# Reading a nanobody interface on peptide-methionine (R)-S-oxide reductase

The surface this nanobody covered on bacterial peptide-methionine (R)-S-oxide reductase was mostly loops, joined by a little strand and helix. It mixed an exposed tryptophan and prolines with a histidine and acidic side chains. All structures and binding outcomes here were computed, and none was measured.

Target: MFNRKPIGTTASADATGVYCCSSCSAALFEAHTKFDSGTGYPSFWAAMPERVEERLLTTYGQERTQVRCASCGAHLGHRFADERTPSAVRYCIRDDAIHARKPA

Starting nanobody: EVQLVESGGGLVQAGGSLRLSCVASGIESKLIYIAWYRQPPGNERDWVATIIGIIIFYADSVKGRFTVSRDNAKNTLYLQMNSLEPEDTATYYCWDNKYKIWGQGTLVTVSS

The predicted pose of the binder on its target:
């Protein structure tokens, strides 16, 4: 059984932190939305409101949604459909594009 | 266009309760994917709770005290806040993820 619920509202989840853009330190993802997607990339089922910009790209006839920091434009990764999550999406984010921080 | 309006804020003593409402204006905002945020005086907005369909998530600081519910007939989302503490003092906002909009906010003040 794949994980159908995000890590978030249970005692095993750390819901107090955020993940910030490595380039400009803007907060991007709340820690409770992080989950193990099995891809080897940090994965989130939601971004914080207004903190990411999404751009639809088509390459070789395949559509991919690029995700960028809304503050500085840095490339973060991509968003995919993912039925395992409550939002039905997954943000697959480069490890070097974000860092964890306690909320300010 | 779709607009969100929060209401139900006010002054309450510690230990008290308030129920906030988030009402979508315009027809057919379904309030399916909504987050509640709050902004304490002089601070950034903090996440409180998120509802997606029937699934609800709460910040650790409010678990067991706050409850989200939806009344589809009234197109209204509620935030029931019990056992309020002075640290809950903030302006409370709802965010509709589909339309990427905030409400105007409703002020909650909890006195000791």
């Amino acid at each position: 059984m794949f994980n159908r619920k995000p890590i978030g509202t249970t005692a095993s989840a750390d819901a107090t932190g955020v993940y910030c853009c490595s380039s400009c330190s803007a907060a991007l993802f709340e820690a409770h939305t992080k989950f193990d997607s099995g891809t080897g990339y940090p994965s989130f089922w939601a971004a914080m409101p207004e903190r990411v910009e999404e751009r639809l790209l088509t390459t070789y006839g395949q559509e991919r949604t690029q995700v960028r920091c809304a503050s500085c434009g840095a490339h973060l990764g991509h968003r995919f459909a993912d039925e395992r999550t409550p939002s039905a999406v997954r943000y697959c984010i480069r490890d070097d594009a974000i860092h964890a921080r306690k909320p300010a | 266009e779709v607009q969100l309006v929060e209401s139900g804020g006010g002054l309450v003593q510690a230990g008290g309760s308030l129920r906030l409402s988030c009402v979508a204006s315009g027809i057919e905002s379904k309030l399916i994917y909504i987050a509640w945020y709050r902004q304490p005086p002089g601070n950034e907005r903090d996440w409180v709770a998120t509802i997606i369909g029937i699934i609800i998530f709460y910040a650790d600081s409010v678990k067991g005290r706050f409850t989200v519910s939806r009344d589809n007939a009234k197109n209204t989302l509620y935030l029931q806040m019990n056992s309020l503490e002075p640290e809950d003092t903030a302006t409370y906002y709802c965010w509709d993820n589909k339309y990427k909009i905030w409400g105007q906010g409703t002020l909650v003040t909890v006195s000791s």

Numbering runs sequentially along each chain, without an antibody scheme. At the start, the binder's Y33, I52 and F57 gathered around the target's W45, P86 and S87. The binder's Y37 and W47 met target E30 and H32 between them, while its W95 and W102 lay against target P49 and E50.

A script chose the mutations, always in the binder. Each variant was compared with its parent, the best design up to then.

## 1. N97->H

N97, in CDR3, had no steady contact with the target. Histidine there ranked lower. The new ring only grazed target A47 and the pose shifted, so any small gain may have been outweighed by the repositioning.

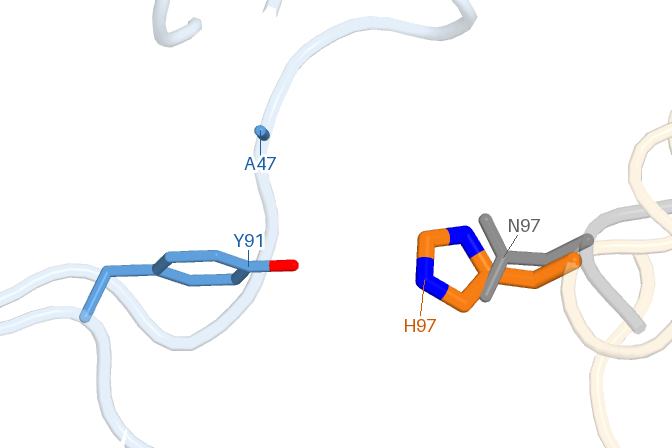
N97->H near target A47 and Y91, with the old side chain gray, the new one orange and target residues blue. Here and below, any dashes link polar atoms that lie close in one sampled model; the text follows the consensus of the predictions, so the two can differ.

## 2. K30->G + I55->L + N97->H + Y99->R

None of these four residues, spread over the three CDRs, held a steady contact. Predicted affinity fell. L55 reached target P86, but the binder's F57 lost it, suggesting a trade more than a gain. H97 brushed target A47, and the binder's D60 picked up target T16.

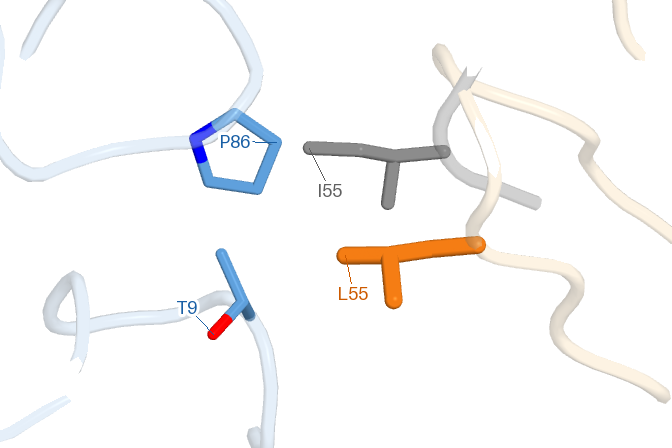
I55->L with target T9 and P86.

## 3. Y33->F + I52->V

Y33 in CDR1 rested on target S87, and I52 in CDR2 on target W45, P86 and S87. This pair ranked higher and became the parent.

F33 now reached W45 as well as S87, while V52 kept W45 and P86. The binder's F57 exchanged P86 for target H32. Removing a hydroxyl and a methyl group may have let the hydrophobic cluster settle around the tryptophan, though neither mutation was tested alone.

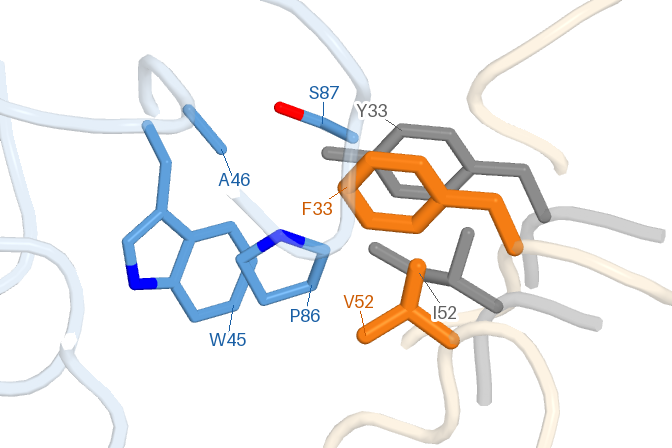
Y33->F and I52->V beside target W45, A46, P86 and S87.

## 4. F33->L + V52->D + I55->L + W95->G

In the parent, F33 and V52 shared target W45, I55 touched target T9, and W95 covered target P49 and E50. The variant ranked far lower.

The binder adopted a different pose. L33 met target S25 and A26, L55 met target P103, and G95 held nothing. D52 formed a salt bridge with target R51 and a hydrogen bond to the backbone of target A27, which apparently could not replace the original hydrophobic packing.

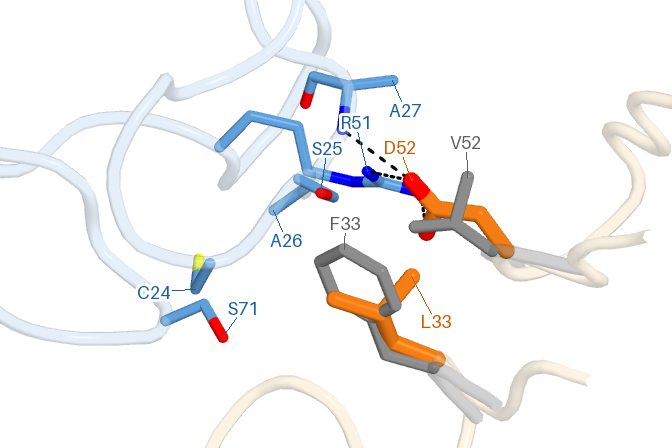
F33->L and V52->D with target C24 to A27, R51 and S71, the old binder laid onto the new pose.

## 5. F57->N

F57, in CDR2, lay against target H32 and W45. Predicted affinity dropped sharply with asparagine, which hardly reached either ring. A small polar amide probably could not supply the broad, flat surface that phenylalanine offered them.

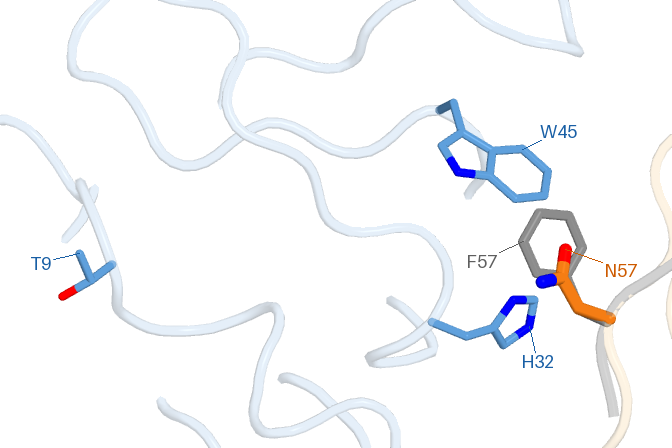
F57->N with target T9, H32 and W45.

## 6. F33->N

F33 sat against target W45 and S87. This substitution ranked lower. N33 only skimmed both, and the binder's W95 lost target E50. A new hydrogen bond from the binder's T50 to target H32 seemingly did not make up for the missing ring.

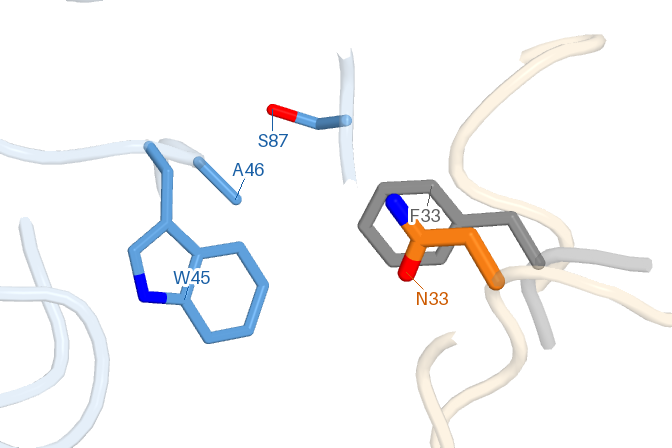
F33->N with target W45, A46 and S87.

## 7. I32->G

The binder's I32, in CDR1, made no lasting target contact. Glycine raised predicted affinity and was carried forward.

G32 made no contact either, but the binder's T50 gained a hydrogen bond to target H32. The benefit was presumably indirect, perhaps from extra backbone freedom next to F33.

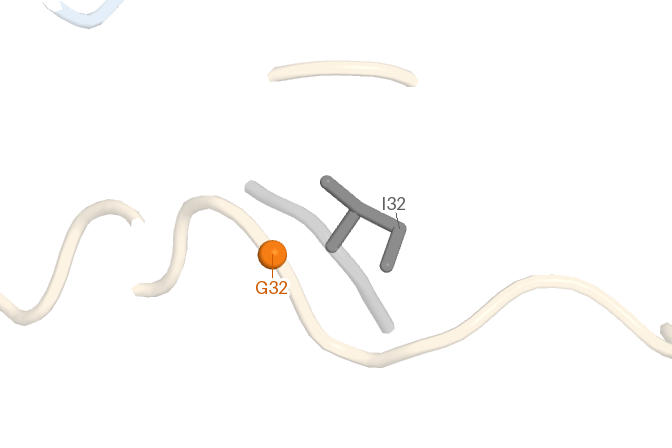
I32->G, with no target residue close enough to draw.

## 8. F33->H + I55->Y + F57->Q + W95->F

F33 now touched target W45, A46 and S87, I55 touched T9, F57 spanned T9, H32 and W45, and W95 covered P49 and E50. The combination ranked far below the parent. No reliable pose emerged, plausibly because three aromatic contact residues became smaller or more polar together.

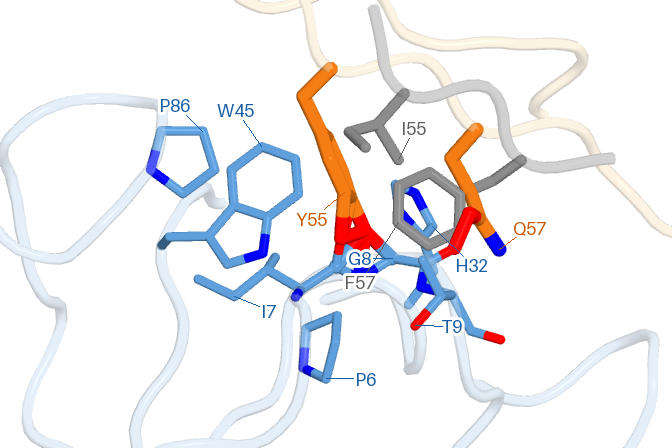
I55->Y and F57->Q with target P6 to T9, H32, W45 and P86.

## 9. V52->I + I54->G + I55->F + K98->I

V52 contacted target W45 and P86, and I55 target T9, while I54 and K98 had no regular partners. The ranking was essentially unchanged, so the parent stayed. I52 added target S87, and the other three new residues held nothing steadily. Small gains and losses may have cancelled.

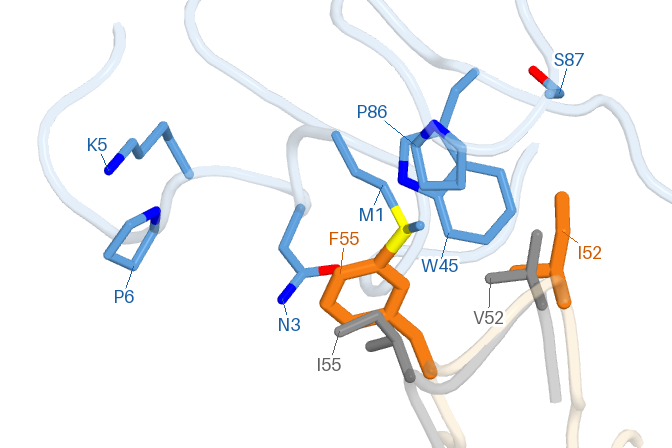
V52->I and I55->F with nearby target residues, including P6, W45, P86 and S87.

## 10. F57->Y + N97->W

F57 bridged target T9, H32 and W45, whereas N97 just brushed target A47. Predicted affinity was much lower.

W97 settled on target A46 and A47, and the binder's T50 packed against target H32, but Y57 kept only H32. The added hydroxyl may have drawn the ring off W45, although the bulky W97 could share the blame.

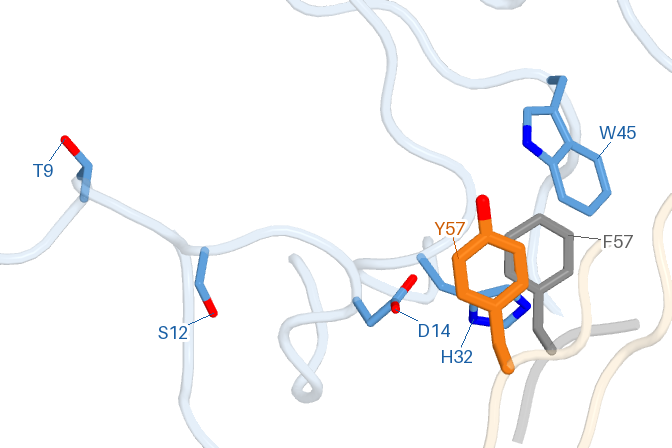
F57->Y with target T9, S12, D14, H32 and W45.

## 11. I55->F

I55, in CDR2, leaned on target T9. Phenylalanine alone ranked below the parent. It kept T9 and added target P6, so the contacts did not explain the decline.

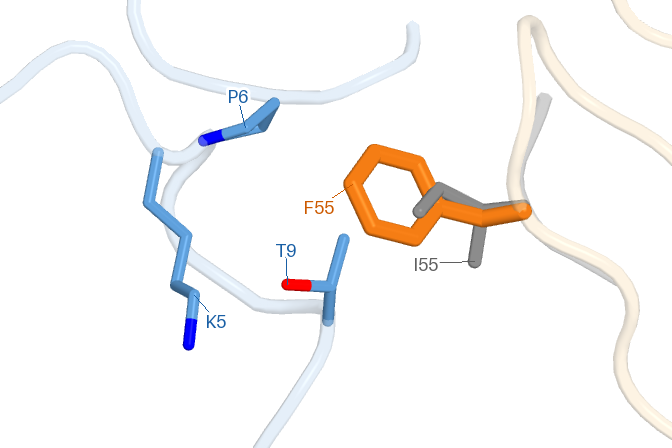
I55->F with target K5, P6 and T9.

## 12. F33->N + T50->G + V52->N + F57->L

F33, V52 and F57 all touched target W45, and T50 hydrogen-bonded to target H32. Replacing them lowered the ranking greatly and left no dependable pose. The likely cause was dismantling the hydrophobic cluster around W45 all at once.

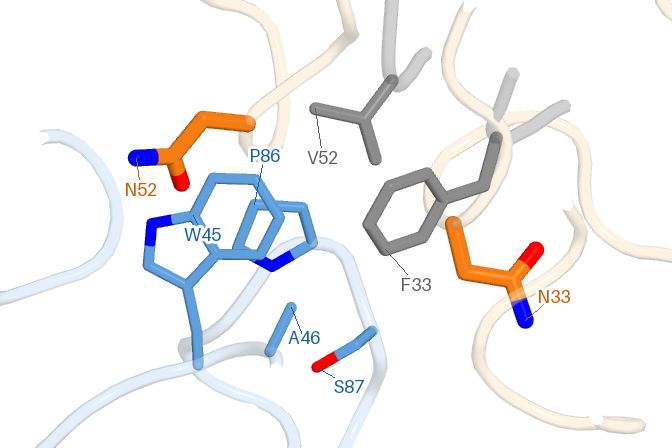
F33->N and V52->N with target W45, A46, P86 and S87.

## 13. F33->L + V52->L + F57->Y + W95->R

The same trio around target W45 changed, along with W95 over target P49 and E50. Predicted affinity fell steeply, and the binder could not be placed with confidence. Staying largely hydrophobic around W45 was not enough in this combination, hinting that shape mattered, though losing W95 may also have hurt.

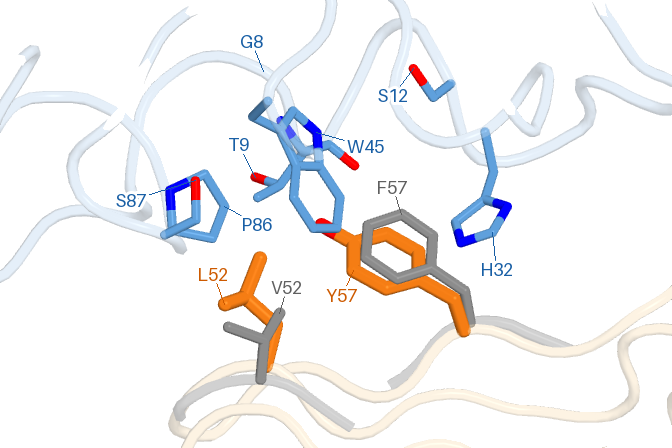
F57->Y and V52->L near target H32, W45, P86 and S87, the variant laid onto the earlier design's pose.

## 14. E28->D + V52->I + I55->G + N97->H

E28 had no steady partner, V52 met target W45 and P86, I55 met target T9, and N97 grazed target A47. The result ranked much lower.

D28 remained free, I52 added target S87, and H97 skimmed target A46 and A47. Both G55 and the binder's F57 lost target T9, and its T50 lost the hydrogen bond to target H32. That pattern suggested a loosened CDR2.

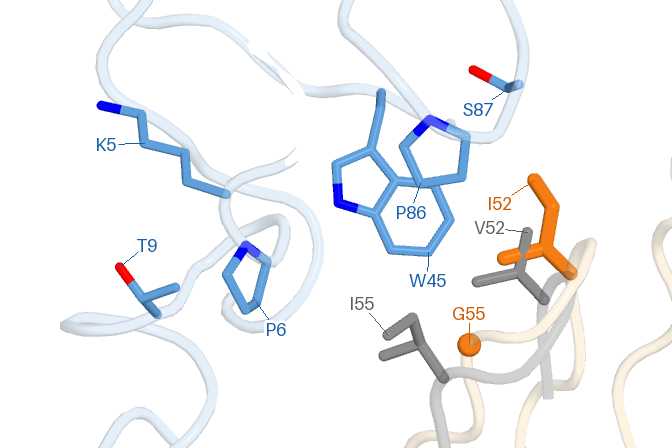
V52->I and I55->G with target K5, P6, T9, W45, P86 and S87.

## 15. K30->S + I55->F + N97->H + Y99->K

K30 and Y99 lacked steady contacts, I55 rested on target T9, and N97 barely met target A47. Predicted affinity rose, making this the new parent.

F55 now lay against target F2 and P86, while H97 grazed target A46 and A47. The binder's F57 regained P86 and its Y37 packed against target E30, although F33 lost A46 and T50 lost its bond to H32. S30 and K99 stayed out of contact.

Fuller hydrophobic cover of P86 may have helped. However, I55->F and N97->H had each ranked lower alone in earlier parents, so the gain belonged to the combination.

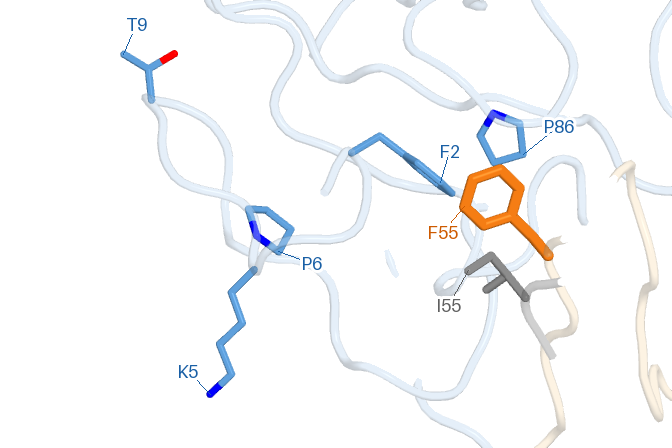
I55->F with target F2, K5, P6, T9 and P86.

## 16. G32->K + V52->I + F55->G + F57->Y

G32 touched nothing steadily, while V52, F55 and F57 shared target P86, with V52 and F57 also on target W45. This variant ranked far lower.

K32 and G55 found no partners, I52 held P86 and target S87, and Y57 merely brushed P86 and target T9. Losing W45 from both positions 52 and 57 probably contributed.

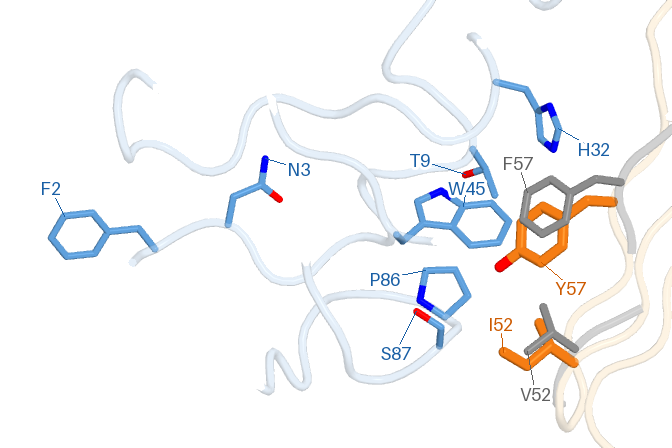
F57->Y and V52->I with nearby target residues, including H32, W45, P86 and S87.

## 17. I34->M

I34, in CDR1, had no persistent target contact. Predicted affinity stayed about level, and the mutation was not kept. M34 also stayed clear of the target. The binder's T50 recovered its bond to target H32 while its F57 lost target P86, possibly an even exchange.

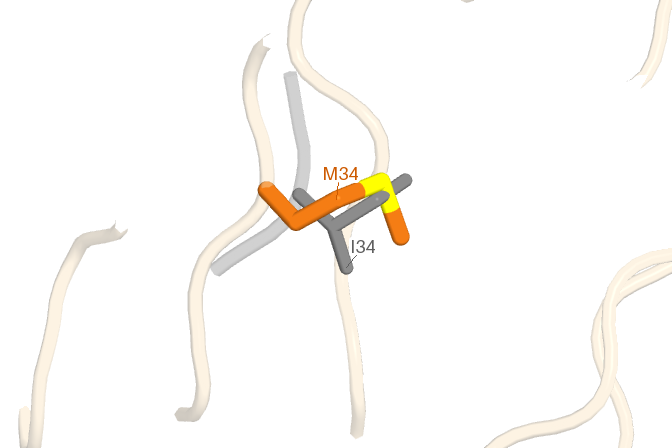
I34->M, with no target residue near enough to show.

## 18. F33->Y + F57->Q

F33 contacted target W45 and S87, and F57 target H32, W45 and P86. The pair ranked lower.

The pose shifted, with Y33 keeping both partners and the binder's F55 reaching W45. Q57 packed against H32 and hydrogen-bonded to it, including its backbone, but gave up W45 and P86. Those bonds may have offset only part of the lost aromatic packing.

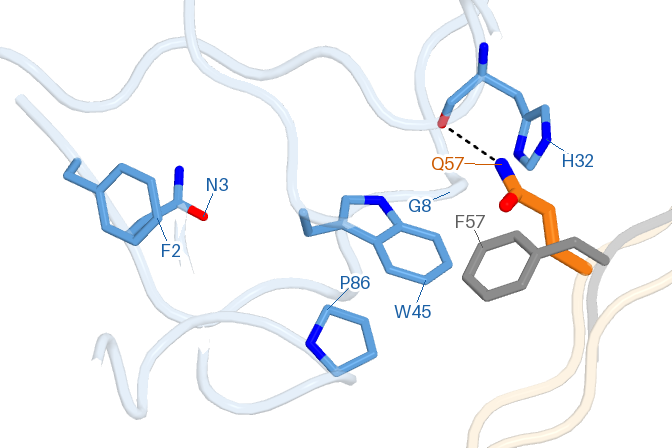
F57->Q with target F2, N3, G8, H32, W45 and P86.

## 19. V52->G

V52 packed against target W45 and P86. Without its side chain, predicted affinity was far lower. G52 scarcely touched P86, and the binder's F57 lost target H32, although its F33 gained target A46. Valine probably filled a gap and supported the neighbouring rings.

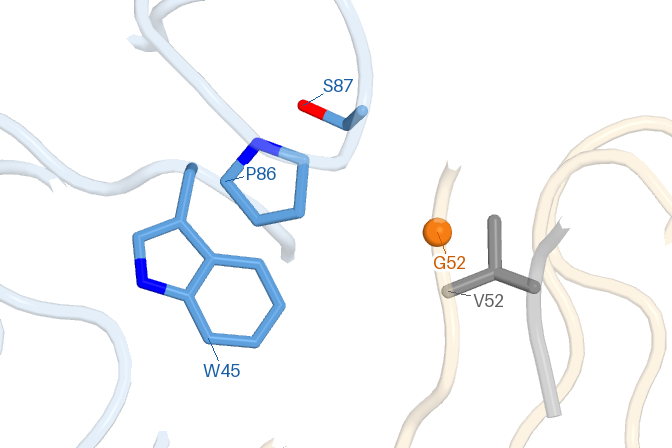
V52->G with target W45, P86 and S87.

## What the predictions favor on this target

The best design was variant 15, carrying K30->S + I32->G + Y33->F + I52->V + I55->F + N97->H + Y99->K. It ranked far higher than the start, with a moderately confident predicted interface.

Final nanobody: EVQLVESGGGLVQAGGSLRLSCVASGIESSLGFIAWYRQPPGNERDWVATIVGIFIFYADSVKGRFTVSRDNAKNTLYLQMNSLEPEDTATYYCWDHKKKIWGQGTLVTVSS

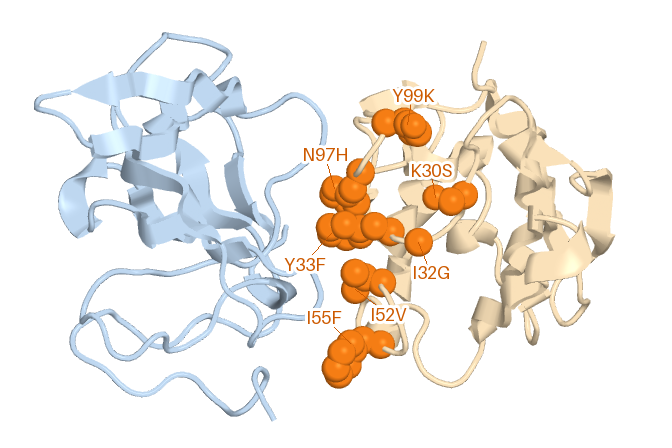
The final complex, target pale blue and binder pale orange, with side chains that differ from the start as orange spheres.

Above all, the predictions favored a snug hydrophobic cluster around target W45 and P86: phenylalanine at binder positions 33 and 57, with a small branched side chain such as valine at 52. Glycine at binder position 32 helped without touching the target. F55 extended the cluster to target F2, but belonged to an improvement only alongside other mutations.

The binder's Y37 and W47 covered the target's E30 and H32 region, and W95 and W102 covered P49 and E50, with Y37 and W102 hydrogen-bonding to the glutamates. Of these aromatics only W95 was varied, and never alone, so keeping them rests mainly on their modelled contacts.

The predictions argued against asparagine at 33 or 57 and against emptying position 52. Tyrosine at 57 and glycine at 55 appeared only in combinations that ranked far lower. They also disfavored replacing several core residues at once, or trading the packing on target W45 for new polar bonds.